Q: The target is the chaperone modulatory protein CbpM from Rhodospirillales: MDRNDMDQHGARWRTEEVLATCRRVSSAQLTVWVERHWLRPRHEGTGFVFSAADMARLELICDLREDLALDDEAMPVVLSLLDTVYGLRRRLRVLAEAIGDLPPEARYLLQDELRKREEKEE

The starting binder is a nanobody: QVQLVESGGGLVQPGGSLRLSCAASGFALGYYYTTWVRQAPGKGPEWIAVIDMDGFIYRTDSTKGRFTISRDNAKNTLYLQMTSLKPEDTALYYCAKLRPVNPGKYYRGPGTQVTVSS

Predicted starting complex, target first:
């Protein structure tokens, strides 16, 4: 999933709206999580604006803390790993779409080469 | 506030088709696992299909491909296309947003009734 594409939908939350929507985070906690870069909202004027991607990430952080008891030292490691996994999935999806767009001759040659390489690695 | 509102239900004859809609507000559908569930009177909830953040679809075998889940991120709306409806499909149909870490915890709408009868 490309988080930047989702942000182009125009949905926006100011800090007070975030706190009203997500009752599992306090104003002080939200400030700390932004300072630690666990959340990266945009600056607009004197405050922060949270995107739909930021709201989903906020819910994830809350769930990790509550349901898995993830502590502050582990949180950035887990968030970094999840960001890597999502980045890899997006890259694979984009590659698969590009292969599907190839002319049939080129696609056939690529598929045959991939089959050969998979057999070699086994 | 997170809100899900289903529509498109009603009375339909056996063999008919319906498209259910689920309008979401307060969150963007494309960032969550979202699903359709049905519950017939006197029975437990039965999940039908799930769509993930990348658009991959997971379906139950019980509908045998008659039902198709889809998502329109621009309209923030989830759909269930139902075809070849049977009387046993009569149920309350609702959509749900799954929590990222614990999918057993979810937010759902009030549902829309589908009744398949002559």
């Amino acid at each position: 999933m490309d988080r930047n594409d989702m942000d182009q939908h125009g949905a926006r939350w100011r800090t007070e709206e975030v706190l009203a929507t997500c009752r599992r985070v306090s104003s002080a906690q939200l400030t700390v999580w932004v300072e630690r870069h666990w959340l990266r909202p945009r600056h607009e004027g004197t405050g922060f604006v949270f995107s739909a991607a930021d709201m989903a990430r906020l819910e994830l952080i809350c769930d990790l803390r509550e349901d898995l008891a993830l502590d502050d030292e582990a949180m950035p490691v887990v968030l970094s790993l999840l960001d890597t996994v999502y980045g890899l999935r997006r890259r694979l999806r984009v590659l698969a779409e590009a292969i599907g767009d190839l002319p049939p001759e080129a696609r056939y040659l690529l598929q045959d080469e991939l089959r050969k390489r998979e057999e070699k690695e086994e | 506030q997170v809100q899900l509102v289903e529509s498109g239900g009603g009375l339909v004859q056996p063999g008919g088709s319906l498209r259910l809609s689920c309008a979401a507000s307060g969150f963007a559908l494309g960032y969550y696992y979202t699903t359709w569930v049905r519950q017939a009177p006197g029975k437990g909830p039965e999940w039908i299909a799930v769509i993930d953040m990348d658009g991959f679809i997971y379906r139950t075998d019980s509908t045998k491909g008659r039902f198709t889940i889809s998502r329109d991120n621009a309209k923030n709306t989830l759909y269930l296309q139902m075809t070849s409806l049977k009387p046993e499909d009569t149920a309350l149909y609702y959509c749900a947003k799954l929590r990222p870490v614990n999918p057993g915890k979810y937010y759902r709408g009030p549902g829309t009734q589908v009744t398949v009868s002559s």

Where do they meet?

A: On a mostly helical surface of the target. A52, A53 and A56 form a patch of small side chains, acidic E59, D63 and D67 lie among L60, L64 and L68, and Y86 sits near basic R89, R90 and R93. The binder's CDR1 loop covers the alanines, CDR3 the acidic stretch and CDR2 the basic one. Numbering is sequential along each chain and follows no antibody scheme. All structures and binding outcomes here are computed, and none has been measured.

Q: Are G26->K and D54->Q together predicted to make this a weaker binder?

A: Stronger, in fact, and this mutant becomes the current lead. In CDR2, D54 packs against target R89 and forms a salt bridge with it. Q54 replaces the bridge with a hydrogen bond, extends the packing to target Y86 and R90, and adds a backbone hydrogen bond to R93. In CDR1, position 26 only grazes target W13, before and after. Elsewhere, binder A28 meets target M6, while binder K105 loses its bridge to target D67. The broader glutamine contact may explain the gain, but neither substitution is isolated.

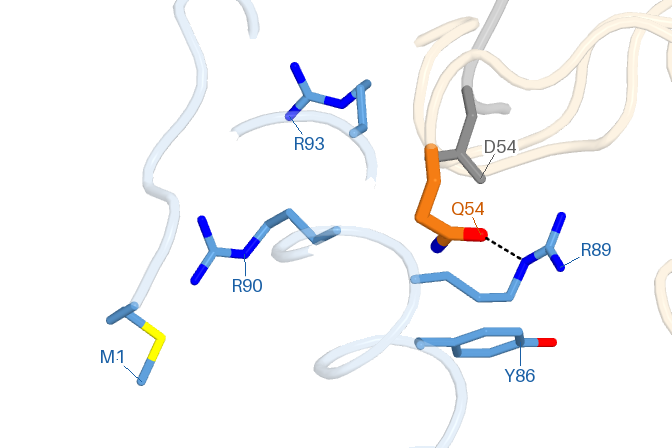
D54->Q near target Y86, R89, R90 and R93, with the old side chain gray, the new one orange and target residues blue. These views use one predicted model apiece and draw its polar contacts as dashes; the discussion ignores those that don't recur across predictions.

Q: Does the P100->Y mutant show enhanced predicted affinity over the current lead?

A: Yes, greatly enhanced, and it takes over as lead. This CDR3 proline rests against target E59 and L60. Tyrosine keeps both and adds packing and a backbone hydrogen bond to D63. Its neighbours engage further too: binder R99 gains packing on target D63 and a salt bridge to E66, and binder V101 reaches target D67, although the A28 contact goes. The broad ring probably covers more of the helix and seats the loop better.

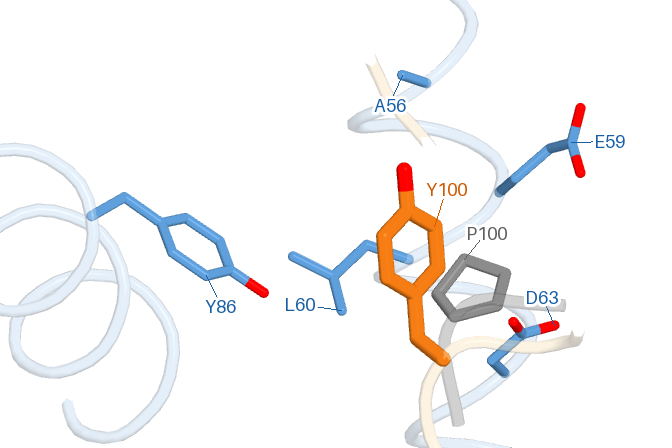
P100->Y beside target E59, L60 and D63.

Q: Would Y31->W help or hurt the modelled interaction?

A: Hurt, so the lead stands. In CDR1, Y31 lies across target A52, A53 and A56. Tryptophan keeps those and adds M6, but binder D52 and Q54 lose their hold on target R89. The larger ring may gain local contact at the expense of CDR2's fit.

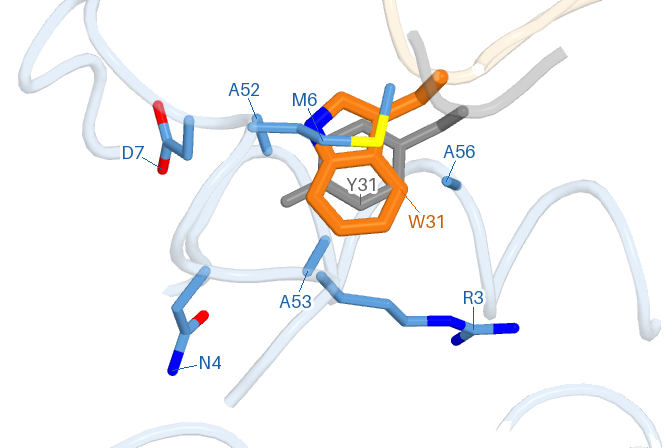
Y31->W with target M6, A52, A53 and A56.

Q: What happens to predicted affinity when Y100->D is introduced?

A: It falls sharply. The mutant cannot be placed reliably on the target, so its contacts are unknown. Aspartate removes the ring and would put a negative charge near target E59 and D63, making lost packing and repulsion likely causes.

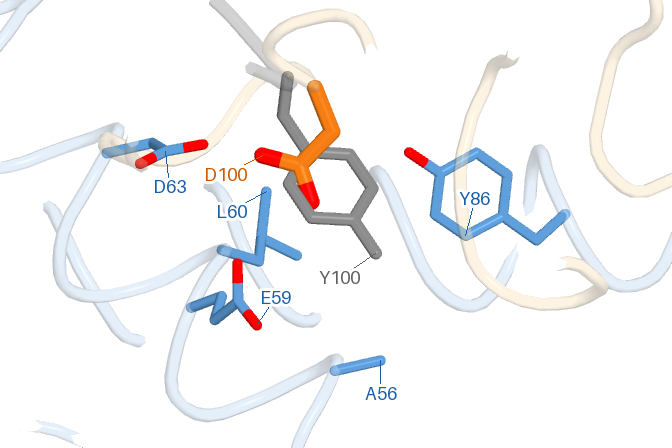
Y100->D laid onto the earlier design's pose, near target E59, L60 and D63.

Q: Is R99->L with Y100->W a predicted upgrade or downgrade for binding?

A: A large downgrade, with no dependable bound structure. Leucine cannot make the salt bridges that binder R99 forms with target D63, E66 and D67, and tryptophan may be too bulky for the tyrosine's place. Either or both could be responsible.

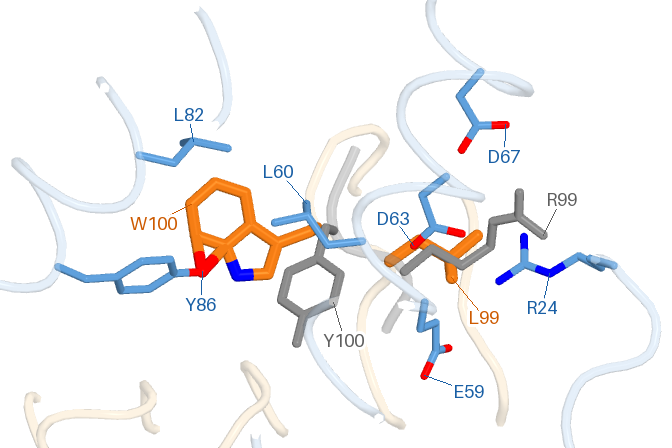
R99->L and Y100->W among target R24, E59, L60, D63 and D67.

Q: Describe how the mutant with Q54->D and Y100->M is expected to bind compared with the current lead.

A: Far more weakly. D54 forms salt bridges with target R89 and R93, but M100 retains only target L60. The binder also shifts, and its G55, F56 and Y58 lose contacts with those arginines. The new charge pairs do not rescue the mutant, though the blame cannot be divided between the substitutions.

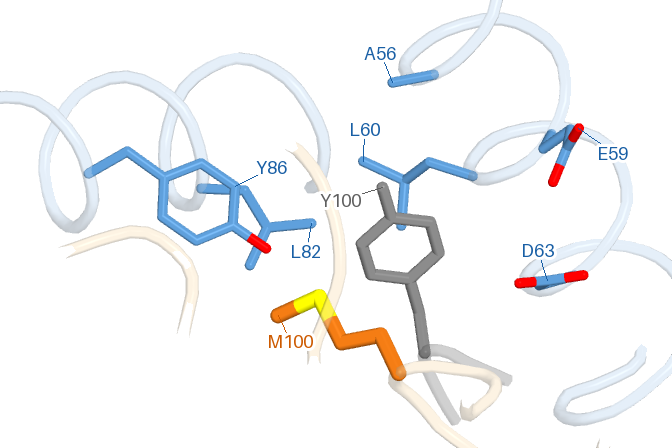
Y100->M beside target E59, L60 and D63.

Q: Might K26->M make this a weaker binder?

A: It is predicted to be about equivalent, and the lead keeps lysine. Both side chains only brush target W13, with methionine also skimming T21, so there is little surface for a hydrophobic group to bury. Binder R99 gains packing on target D67, while binder G55 loses its backbone hydrogen bond to target R93.

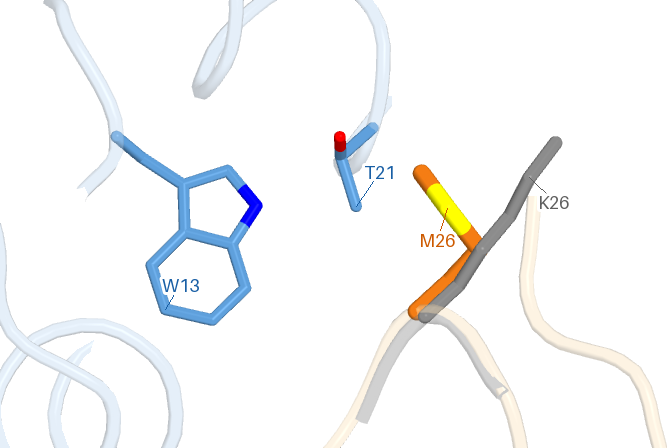
K26->M near target W13 and T21.

Q: Does R99->K enhance the computed affinity?

A: No, it diminishes it. Arginine forms salt bridges with target D63, E66 and D67. Lysine still packs on D63 but bridges only to D67, and it remains near the like charge of target R24. Binder N102 and K105 also lose contacts they make with target D67 in the lead. Lysine seems to keep the repulsion while bonding to less of the acidic patch.

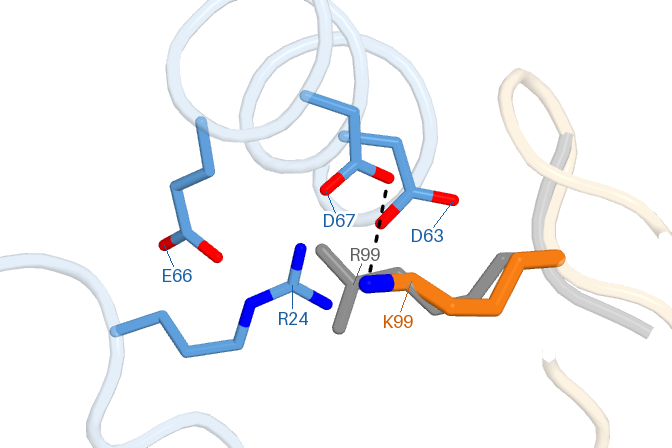
R99->K among target R24, D63, E66 and D67.

Q: Would K97->Y be expected to help or hurt?

A: Hurt, badly. K97 in CDR3 makes a salt bridge with target E59, and the mutant has no trustworthy placement. A neutral ring cannot supply that charge pair and may also crowd the base of the loop.

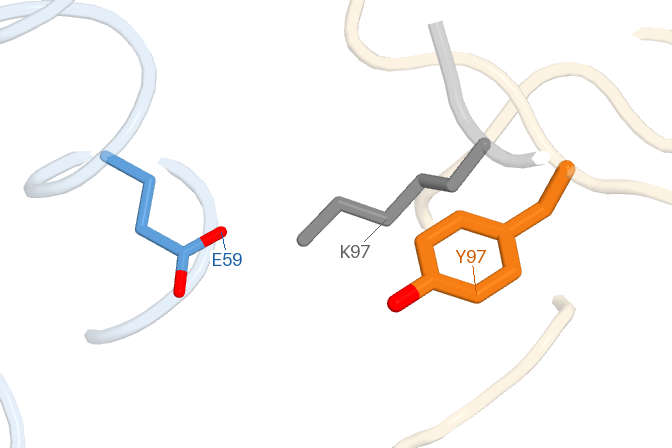
K97->Y beside target E59.

Q: What happens to affinity with Y32->G and G55->E?

A: It is predicted to drop steeply, leaving the binding arrangement uncertain. Binder Y32 packs on target A56 and E59 and hydrogen-bonds to E59, and glycine removes that side chain entirely. Binder G55 makes a backbone hydrogen bond to target R93, where glutamate might fit poorly despite its complementary charge. The two effects cannot be separated.

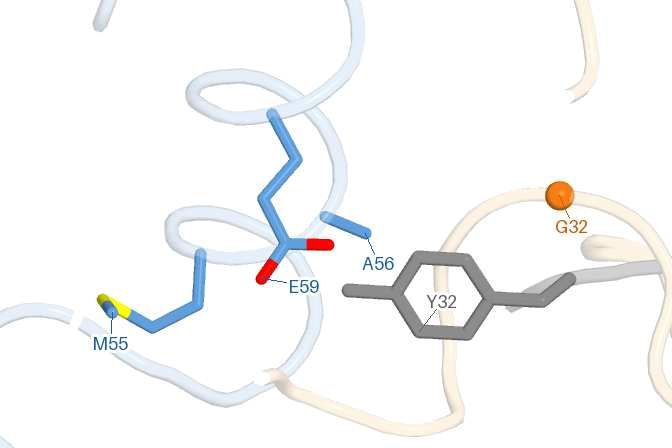
Y32->G with target M55, A56 and E59.

Q: For predicted binding, is Y100->R an upgrade or a downgrade?

A: A major downgrade. Arginine packs only on target L60, giving up the tyrosine's contacts with E59 and D63 and forming no salt bridge with either. Binder V101 also comes away from target L64. An opposite charge apparently cannot stand in for the ring's shape here.

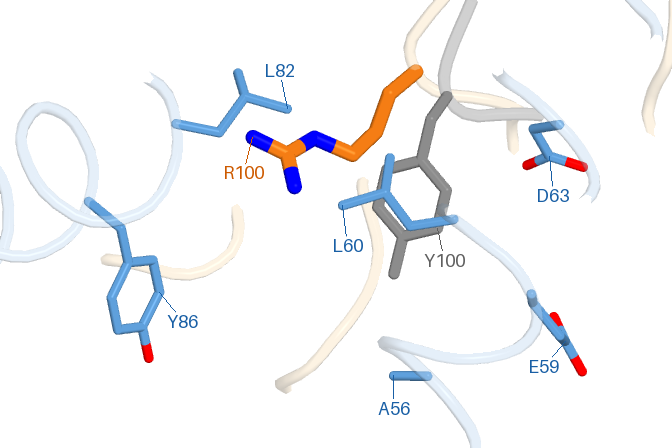
Y100->R near target E59, L60 and D63.

Q: How does the Y100->V mutant bind compared with the current lead?

A: More weakly, by prediction. Valine likewise touches only target L60, and binder V101 loses its packing on target D63 and L64. A small hydrophobic side chain suits the leucine but seems unable to span the surface that tyrosine covers.

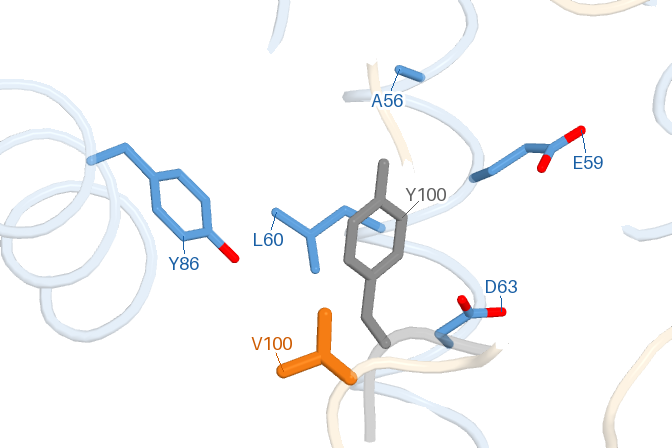
Y100->V near target E59, L60 and D63.

Q: I wonder whether V101->I with N102->R makes a weaker binder.

A: Yes, it is predicted to be much weaker. In CDR3, isoleucine meets the same target residues as valine: D63, L64, D67 and L68. Arginine keeps the asparagine's packing on target D67 and adds hydrogen bonds to it. These contacts do not explain the loss or show which substitution causes it.

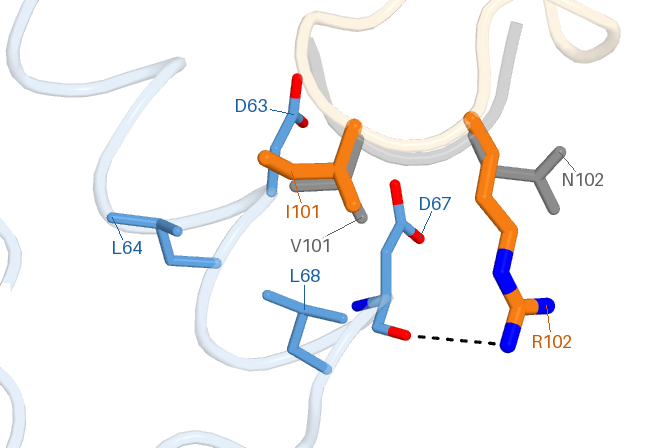
V101->I and N102->R with target D63, L64, D67 and L68.

Q: Does Y31->I show enhanced affinity in the predictions?

A: No, greatly diminished, and no convincing complex emerges. Target A52, A53 and A56 offer a shallow surface that a flat ring can lie against. Branched isoleucine probably covers it poorly, so hydrophobicity alone appears insufficient.

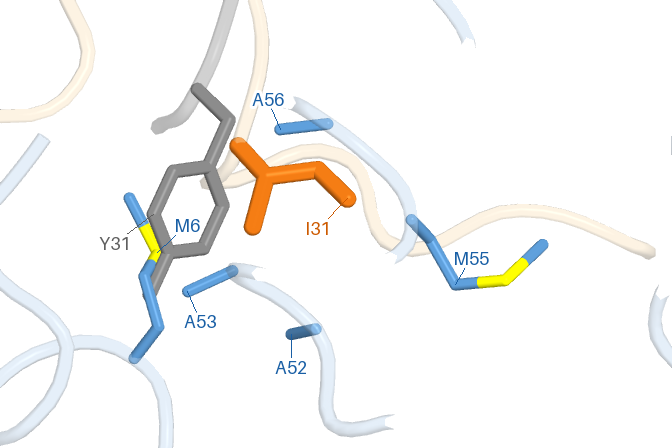
Y31->I beside target A52, A53 and A56.

Q: Would G55->K with R99->W help or hurt the computed interaction?

A: Hurt severely, with the binder's position left unresolved. Lysine would bring positive charge toward target R93, where the glycine backbone bonds. Tryptophan would replace the arginine's salt bridges with a bulky ring against the acidic patch. Both are plausible causes, and neither is tested alone.

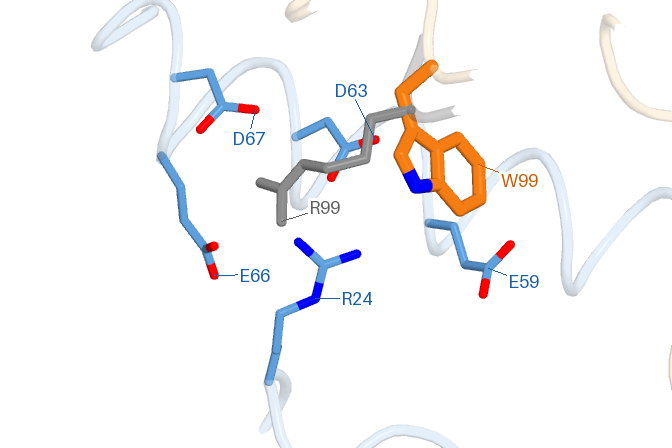
R99->W among target R24, D63, E66 and D67.

Q: What happens to modelled affinity with V101->L?

A: It falls. Leucine keeps the valine's packing on target D63, L64 and L68 but loses D67. Binder Y100 also stops packing on target D63, binder K105 loses its bridge to target D67, and binder G55 its bond to target R93. The longer side chain may disturb a close fit.

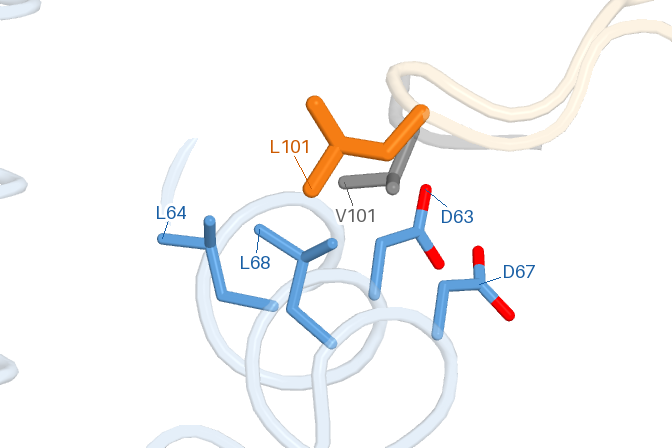
V101->L with target D63, L64, D67 and L68.

Q: Is Y31->W combined with D52->R an upgrade or a downgrade?

A: A large predicted downgrade, without a reliable pose. Tryptophan over the target's alanine patch is already unfavorable alone. The further drop suggests a cost from the CDR2 charge reversal, which removes binder D52's salt bridge and would set an arginine against target R89.

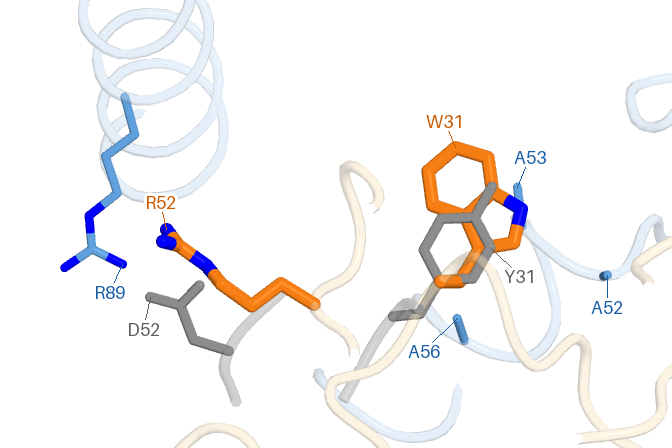
Y31->W and D52->R with target A52, A53, A56 and R89.

Q: Describe how R99->N is expected to bind compared with the current lead.

A: More tightly, and it becomes the new lead. Asparagine gives up the salt bridges to target D63, E66 and D67, but hydrogen-bonds to D63 and D67 and still packs on D63. It also removes the positive charge near target R24, and binder K105 gains packing on target D67. The likely advantage is bonding to both aspartates without repulsion, which lysine at this position does not manage.

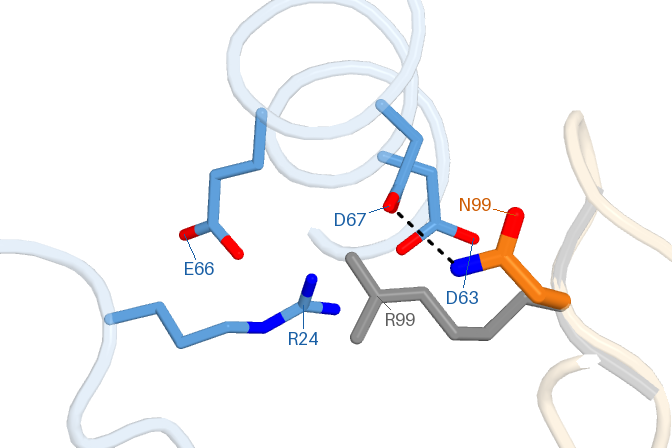
R99->N among target R24, D63, E66 and D67.

Q: Can you tell me whether K26->D weakens predicted binding?

A: Yes, greatly, so lysine stays. Either residue scarcely reaches target W13. In the mutant, binder Y31 gains packing on target M1 and M6, and binder N73 on target M6. The charge reversal might matter, but the contacts leave the loss unexplained.

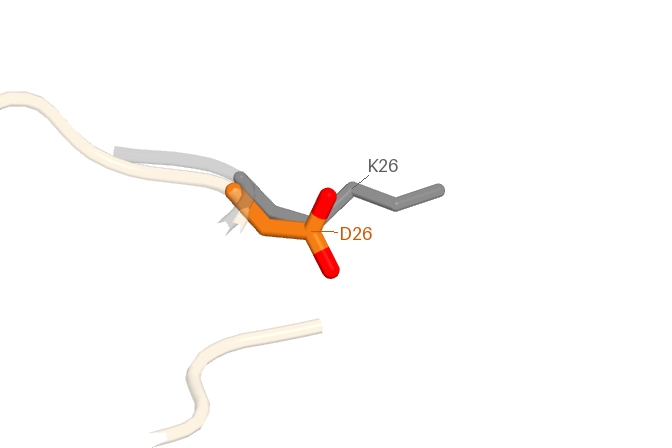
K26->D, with no target residue close enough to be drawn.

Q: Which design comes out best overall?

A: The one carrying G26->K, D54->Q, R99->N and P100->Y. It has a confidently modelled interface and is predicted to bind far better than the starting nanobody.

Its sequence is: QVQLVESGGGLVQPGGSLRLSCAASKFALGYYYTTWVRQAPGKGPEWIAVIDMQGFIYRTDSTKGRFTISRDNAKNTLYLQMTSLKPEDTALYYCAKLNYVNPGKYYRGPGTQVTVSS

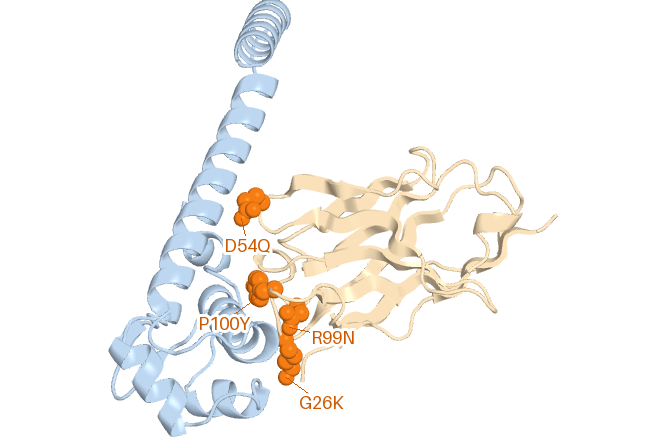
The whole final complex, with the target pale blue, the binder pale orange and side chains that differ from the start as orange spheres.

Q: What does this target want from a binder?

A: Along the acidic helix, the predictions favor a closely fitted CDR3. Tyrosine at 100 spans target E59, L60 and D63, and compact valine at 101 sits against target D63, L64 and D67. Lysines at 97 and 105 pair with target E59 and D67 respectively, while position 99, near target R24, does best with neutral, hydrogen-bonding asparagine.

In CDR1, they favor tyrosine at 31 over the alanine patch, with Y32 alongside bonding to target E59. In CDR2, the preferred design pairs D52 with target R89, lays Q54 against target R89 and R90, and keeps glycine at 55. Binder M53, F56 and Y58 add contacts around target Y86, R89 and R93.

The predictions argue against charged or aliphatic replacements for Y100, tryptophan or isoleucine at 31, leucine at 101, lysine at 99 and tyrosine at 97. They also disfavor aspartate at 26, despite its slight contact, and probably arginine at 52. Hydrophobic residues at 99, charges at 55 and glycine at 32 are suspect, though each appears only alongside another substitution.